Substitutions in a nanobody against a WYL domain-containing protein

The target is a WYL domain-containing protein from Sphingomonas, and the sequence used may be one domain of it.

Target: MTDTPAGDVPTVFEGIVRQRCLAATYNRTEVTLAPHIIYTRHGDLFIDGVVLERDGRPPKELKLGTFKLAGLTGLRLTPRAFKANPLFIPSDPKYADSTLMTVELG

Starting nanobody: EVQLVESGGGLVQPGRSLTLSCAASGSLSSSLATGWYRQAPGKQRELVAAIFKDMTFYADSVKGRFTISRDNAKNSIYLQMNSLRPEDTALYYCARRRNPFGGLLYWGQGTQVTVSS

Modelled complex:
């Protein structure tokens, strides 16, 4: 039986602080994402990040996606570096008073 | 500017307990995540435990043995370390986010924990 509910928080912190992409399965799709922020919403943990690959293929457009941490399975740090993307707006009110960690922009 | 000062480290036998303290020179806000990191010789610094508001988070290697807590009146956070093992030997640092919009941290100077017979 699994007893490791949110054990991925340190891995997400490392990806954000070191600016390294994460790999995981989300909704049965393998994703590679650049994690920009981890925050709370209604008691759950969420990550907003730029998806760089879905099932090994780059998306048609880069977008800032929102992922519930509990829905990311097989989460691991990758050696792929990223830089903070302008799609991420740290002052967005959705992040106010809810942020555990975010990328440093400058 | 905020200073963070860790204390409570020492040499202990395996299976014993220690409590680490981190005192801040400025107000600790529950809205700024604060945590304990550790660095063993030759290894990268790793997050051990973090607290944000009423939520706590732990590395898998310490779950069930370590407990992080915060006392806002004393501007302090604590790490209760039970059932210590030799692999817990490390320099332990307290760290807090500098502001609500960035990822930079204030760091303490560290307190040494050594678990050995």
């Amino acid at each position: 039986m699994t007893d490791t509910p949110a054990g991925d928080v340190p891995t997400v912190f490392e990806g954000i602080v070191r600016q390294r992409c994460l790999a995981a399965t989300y909704n049965r799709t393998e994703v590679t994402l650049a994690p920009h922020i981890i925050y709370t919403r209604h008691g759950d943990l969420f990550i907003d990040g730029v998806v760089l690959e879905r099932d090994g293929r780059p998306p048609k457009e880069l977008k800032l996606g929102t992922f519930k941490l509990a829905g990311l399975t097989g989460l691991r740090l990758t050696p792929r570096a990223f830089k903070a993307n302008p799609l991420f707006i740290p002052s967005d009110p959705k992040y106010a008073d809810s942020t555990l960690m975010t990328v440093e922009l400058g | 500017e905020v200073q963070l000062v860790e204390s409570g480290g020492g040499l202990v036998q395996p299976g014993r307990s220690l409590t680490l303290s981190c005192a801040a020179s400025g107000s600790l806000s529950s809205s700024l995540a604060t945590g304990w990191y550790r660095q063993a010789p030759g290894k990268q610094r790793e997050l051990v435990a973090a607290i944000f508001k009423d939520m706590t988070f732990y590395a898998d290697s310490v779950k069930g043995r370590f407990t992080i807590s915060r006392d806002n009146a004393k501007n302090s956070i604590y790490l209760q370390m039970n059932s210590l093992r030799p692999e817990d030997t490390a320099l332990y640092y307290c760290a807090r986010r500098r502001n609500p919009f960035g990822g930079l941290l204030y760091w303490g100077q560290g307190t040494q924990v050594t678990v050995s017979s």

The site combines a target helix bearing V9, P10 and F13, the strand residues T40 and L45, and a stretch of loop and strand from D97 to E104. Both chains are numbered sequentially, without an antibody numbering scheme. All structures and changes in binding here come from computation, not measurement. Each variant is built on and compared with the baseline, the best design so far.

1. Should F52Y and R97Y go into the affinity-maturation round? Prediction: No; they seem to undermine binding severely. In the starting binder, F52 in CDR2 rests against target T40, S98, T99 and L100. R97 in CDR3 hydrogen-bonds to the backbone of target T99 and touches M101. The variant cannot be placed reliably, so the tyrosines' contacts are unknown. The baseline stays.

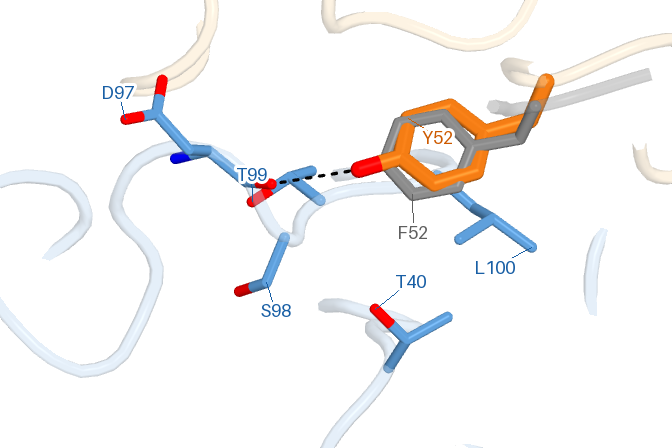
F52Y near target T40 and D97 to L100, with the old side chain gray, the new one orange and target residues blue. Only one of the repeated predictions is pictured each time, with dashes for its possible hydrogen bonds; the text counts only contacts that most of the models share.

2. Is the pair A33I and R97Q deleterious to binding of the target? Prediction: Yes, highly deleterious. Binder A33 in CDR1 lies against target L100. A branched isoleucine might crowd that spot, and glutamine might not reach the target T99 backbone as arginine does. No dependable pose emerges to test either idea, and both substitutions are dropped.

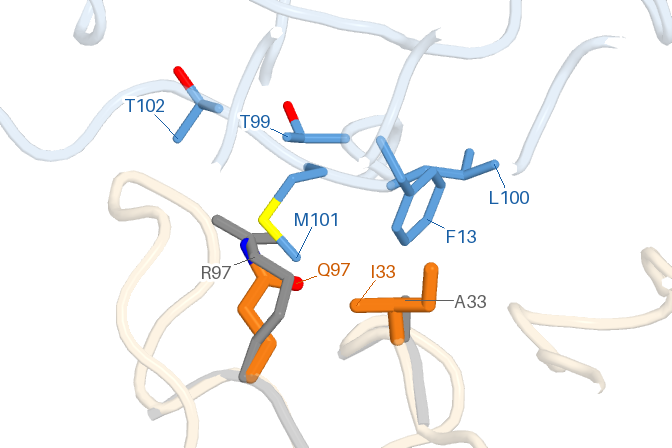
R97Q and A33I laid onto the baseline pose, beside target F13 and T99 to T102.

3. What happens to binding in the F52L, G103N variant? Prediction: It likely goes down sharply. The binder shifts, and position 52 leaves the target's L100 patch for F13, E14, V17 and R18. In CDR3, position 103 trades its backbone hydrogen bond with target E104 for contacts with L75 and R76. A hydrogen bond and a salt bridge to target D97 also disappear. The new contacts apparently fail to compensate, and the baseline stands.

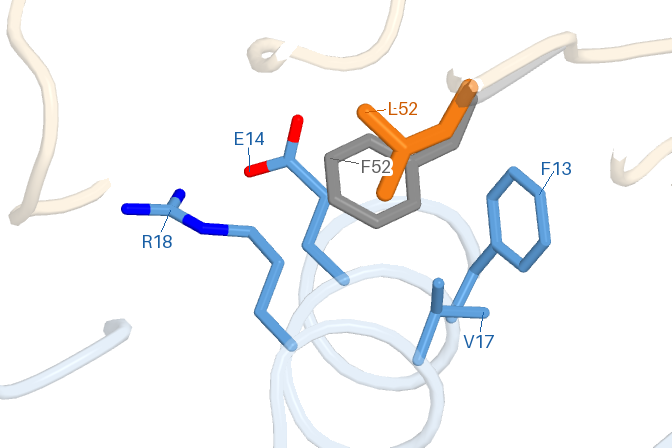
F52L with the old binder laid onto the new pose, near target F13, E14, V17 and R18.

4. Are F52M and R97L likely to strengthen binding? Prediction: No, they probably weaken it greatly. Methionine lacks the flat ring that covers target S98 to L100, and leucine's side chain cannot hydrogen-bond to target T99. Either loss could matter, but the variant's placement is uncertain. Neither is kept.

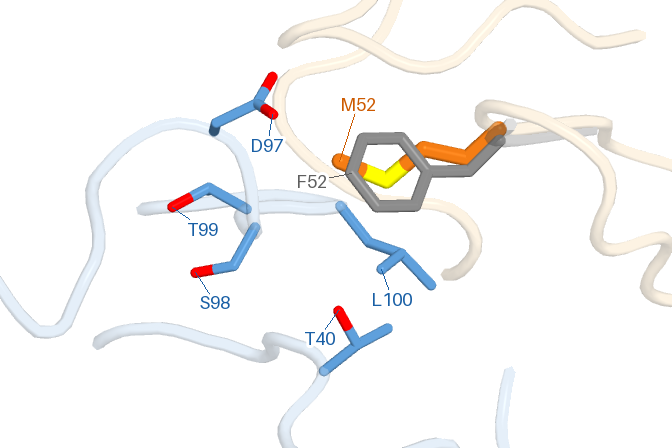
F52M laid onto the baseline pose, beside target T40 and D97 to L100.

5. If the baseline acquires F57L and L104I, which direction would binding move? Prediction: Steeply downward, most likely. Binder F57 in CDR2 sits among the hydrophobic target residues V9, L45 and L100, while L104 in CDR3 leans on target E104. Leucine may fill less of the hydrophobic patch than phenylalanine, though there is no trustworthy pose to show it. The baseline is unchanged.

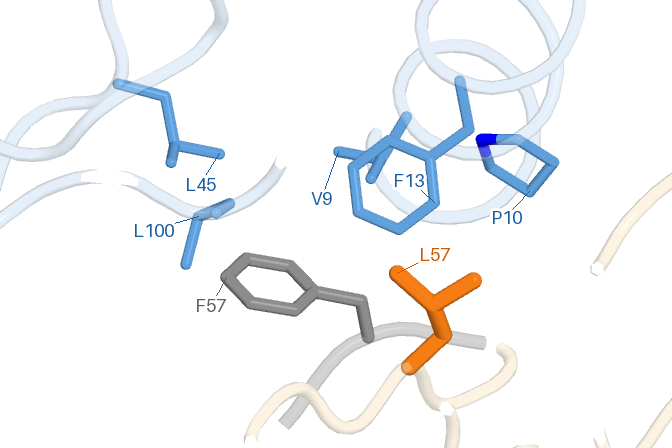
F57L among target V9, P10, F13, L45 and L100.

6. What's the verdict on A33R, G102S and G103I? Prediction: Very unfavourable, with much weaker binding. A33R puts a long, charged side chain where alanine meets target L100. The two CDR3 glycines run beside target T102 to E104, where added side chains could hinder a close backbone approach. With the pose unresolved, these remain inferences, and the variant is set aside.

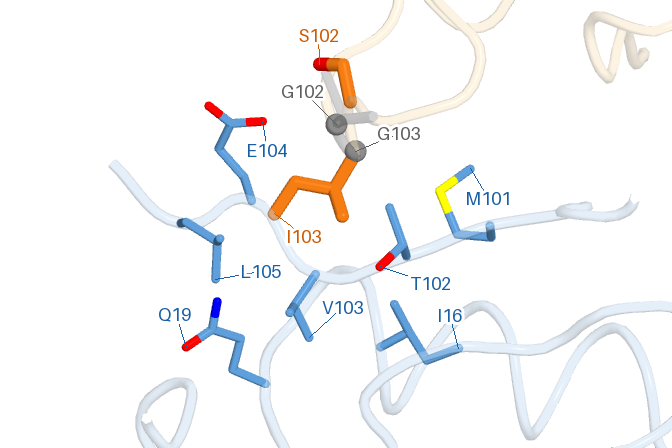
G103I and G102S laid onto the baseline pose, near target I16, Q19 and M101 to L105.

7. Should P100R and F101Y go into the affinity-maturation round? Prediction: Yes; they seem to boost binding. Binder P100 in CDR3 has no lasting target contact, whereas arginine forms a salt bridge with target D97. Binder S31 loses its hydrogen bond to that aspartate, and K53 its salt bridge. The ring at 101 leaves target S91 and only grazes T102. This exchange of contacts does not clearly explain the gain. Both substitutions enter the baseline.

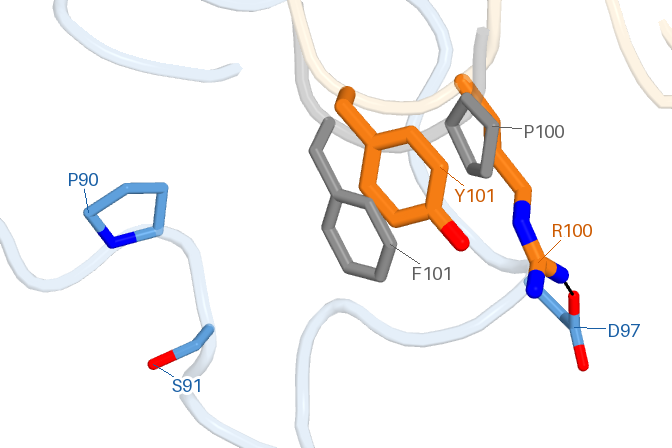
F101Y and P100R with target P90, S91 and D97.

8. Is the set M55S, Y58L and A59I deleterious to binding? Prediction: Yes, strongly deleterious. In CDR2, M55 lies against target T40, while Y58 and A59 merely brush the target near P10. The variant adopts a different pose, with S55 skimming target F13 and M101 and the other two making no steady contact. Losing methionine's long nonpolar side chain may contribute. None is carried forward.

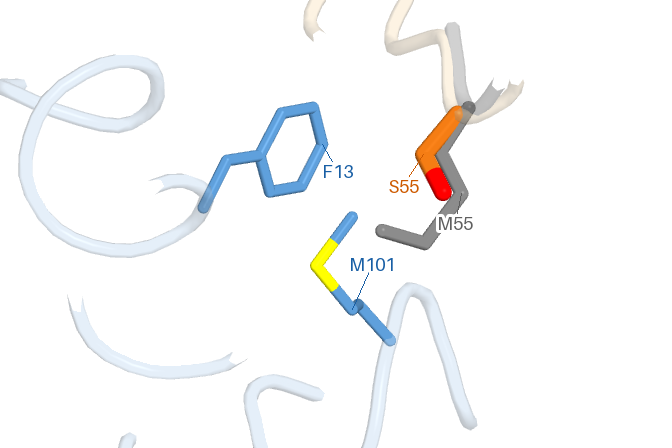
M55S with the old binder laid onto the new pose, near target F13 and M101.

9. What happens to binding in the A33L, R97K, G103V variant? Prediction: It likely falls a long way. In the baseline, A33 touches target L100, R97 bonds to the target T99 backbone, and the G103 backbone bonds to target E104. The variant adds bulk at two of these points and shortens the third, but yields no reliable pose to separate the effects. The baseline holds.

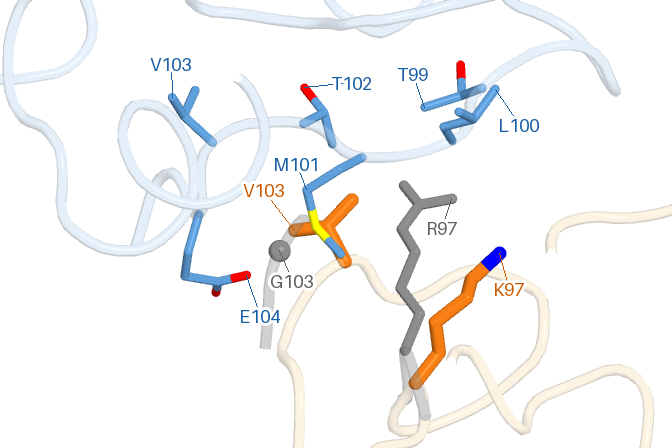
G103V and R97K laid onto the baseline pose, along target T99 to E104.

10. Are S29D, A33L and D54T likely to strengthen binding? Prediction: Yes, likely. Leucine at 33 keeps alanine's contact with target L100 and also reaches F13, spanning two hydrophobic side chains. Positions 29 in CDR1 and 54 in CDR2 make no steady target contact before or after. A33L is thus a plausible contributor, though it is not tested alone. All three join the baseline.

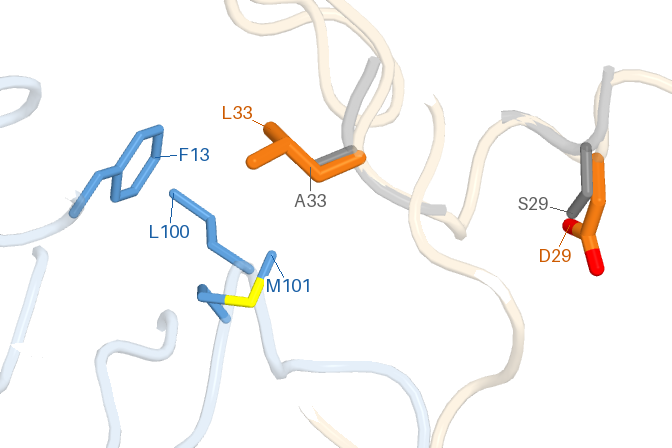
A33L and S29D with target F13, L100 and M101.

11. If the baseline acquires R97K, L104F and L105A, which direction would binding move? Prediction: Upward, most likely. Binder K97 gives up arginine's contacts with target T99 and M101 and lies against L100. Binder F104 moves from target E104 to M101, which the shortened A105 releases, and an aromatic ring plausibly suits that methionine. Framework D60 gains contacts with target A6 and G7, including a backbone hydrogen bond to A6, while binder R100 loses its salt bridge. All three substitutions are kept. With A33L and R97K both accommodated, G103V becomes the main suspect in variant 9.

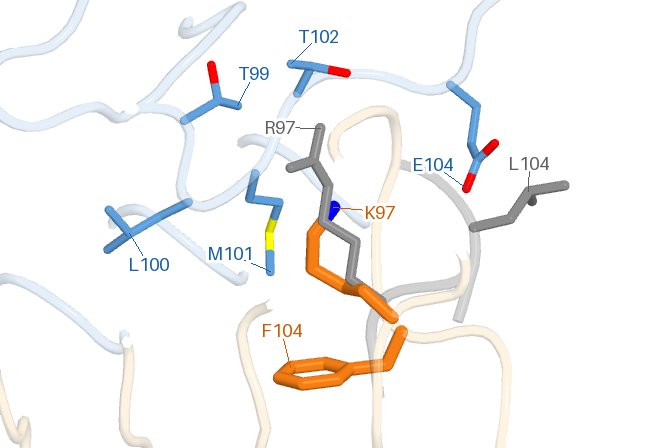
R97K and L104F beside target T99 to T102 and E104.

12. What's the verdict on L28I, K97I and G103T? Prediction: Unfavourable, with far weaker binding. Binder T103 keeps the backbone bond to target E104, adds another hydrogen bond there and touches I16, V17 and M101. However, I97 scarcely reaches target L100, and binder F52, F57 and D60 lose their contacts with target T40, L45 and the A6 backbone, respectively. Position 28 in CDR1 makes no steady contact either way. Local gains may come at the cost of the wider fit. The baseline stays.

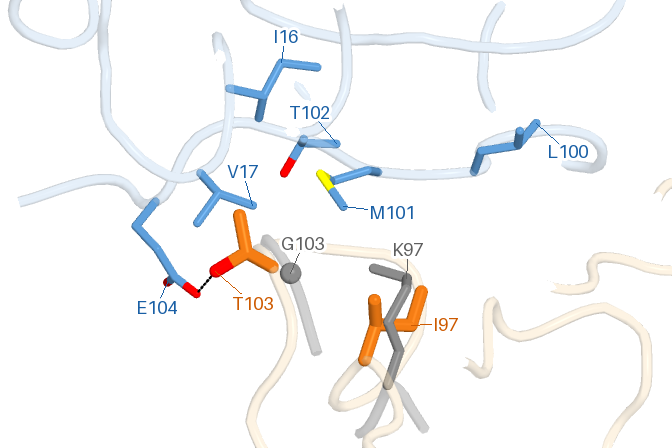
G103T and K97I near target I16, V17, L100, M101 and E104.

13. Should F52Y, R100I and G103A go into the affinity-maturation round? Prediction: No; they seem to undermine binding badly. Binder R100 now only skims the target, so suspicion falls more on the added hydroxyl at 52, by target T40 and S98 to L100, or the added methyl at 103, by target E104. No reliable pose settles the matter, and the variant is dropped.

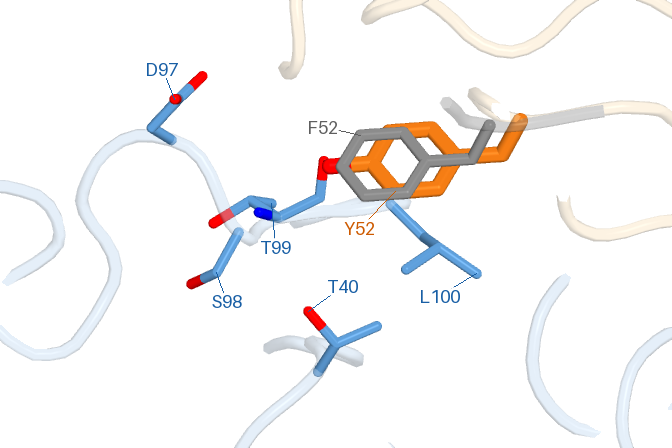
F52Y beside target T40 and D97 to L100.

14. Is the set L33I, F52T and F57Y deleterious to binding? Prediction: Yes, severely so. All three baseline residues touch target L100. The substitutions move a branch, remove a ring and add a hydroxyl, any of which could disturb this hydrophobic cluster. The new contacts cannot be assigned with confidence, and the baseline stands.

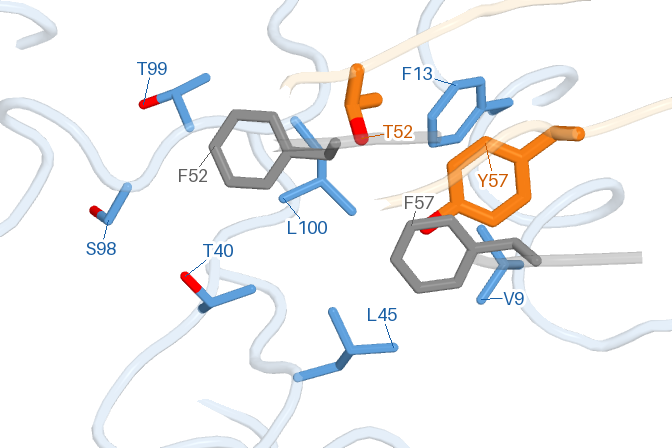
F52T and F57Y among target V9, F13, T40, L45 and L100.

15. What happens to binding in the L33W, Y58L, Y101R variant? Prediction: It likely drops sharply. Tryptophan may be too large for leucine's place against target F13 and L100. Binder Y101, which in this baseline rests on target P90 and L105, becomes charged, while Y58 has only a glancing contact with target P10 to lose. The pose is uncertain, and nothing is kept.

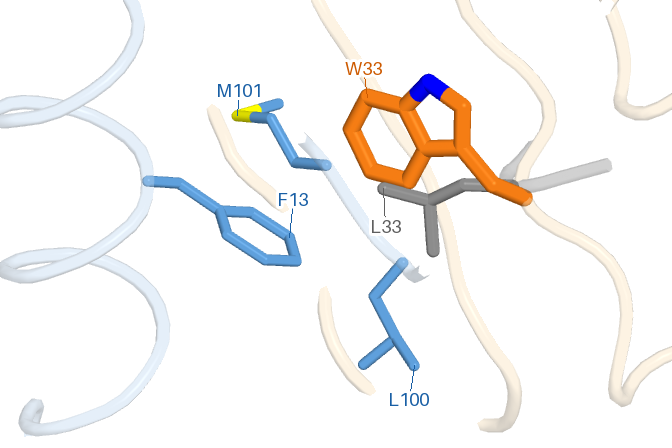
L33W with target F13, L100 and M101.

16. Are F57R, Y101V and G102R likely to strengthen binding? Prediction: No, they probably weaken it greatly. F57R brings charge to the nonpolar target patch of V9, L45 and L100, and Y101V removes the ring beside target P90. Binder G102 now hydrogen-bonds through its backbone to target T102, a pairing that arginine could obstruct. No dependable pose confirms these ideas, and the baseline remains.

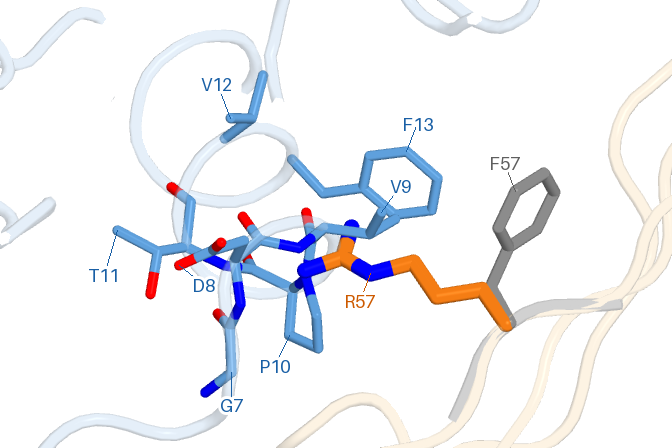
F57R laid onto the baseline pose, beside target G7 to F13.

The best design is variant 11, predicted to bind far better than the starting nanobody. It carries S29D, A33L, D54T, R97K, P100R, F101Y, L104F and L105A.

Final nanobody: EVQLVESGGGLVQPGRSLTLSCAASGSLDSSLLTGWYRQAPGKQRELVAAIFKTMTFYADSVKGRFTISRDNAKNSIYLQMNSLRPEDTALYYCARKRNRYGGFAYWGQGTQVTVSS

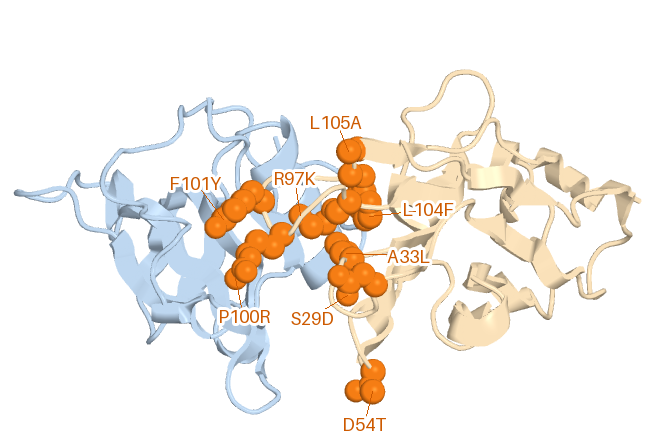
The final complex, with the target pale blue, the binder pale orange and side chains that differ from the start as orange spheres.

The predictions favor a binder that covers target L100 and the neighbouring helix with well-fitted hydrophobic side chains: leucine at 33 and framework position 47, phenylalanine at 52 and 57, and methionine at 55 beside target T40. In CDR3 they favor lysine at 97 against target L100, an aromatic ring at 101 by target P90 and another at 104 on target M101. Glycines at 102 and 103 appear to suit the backbone hydrogen bonds to target T102 and E104, while binder K53 and D60 bond to the target backbone at D97 and A6.

The predictions argue against replacing binder F52, F57 or either glycine, even conservatively, and against arginine, tryptophan or isoleucine at 33. Because every variant combines substitutions, these preferences for single positions are inferences.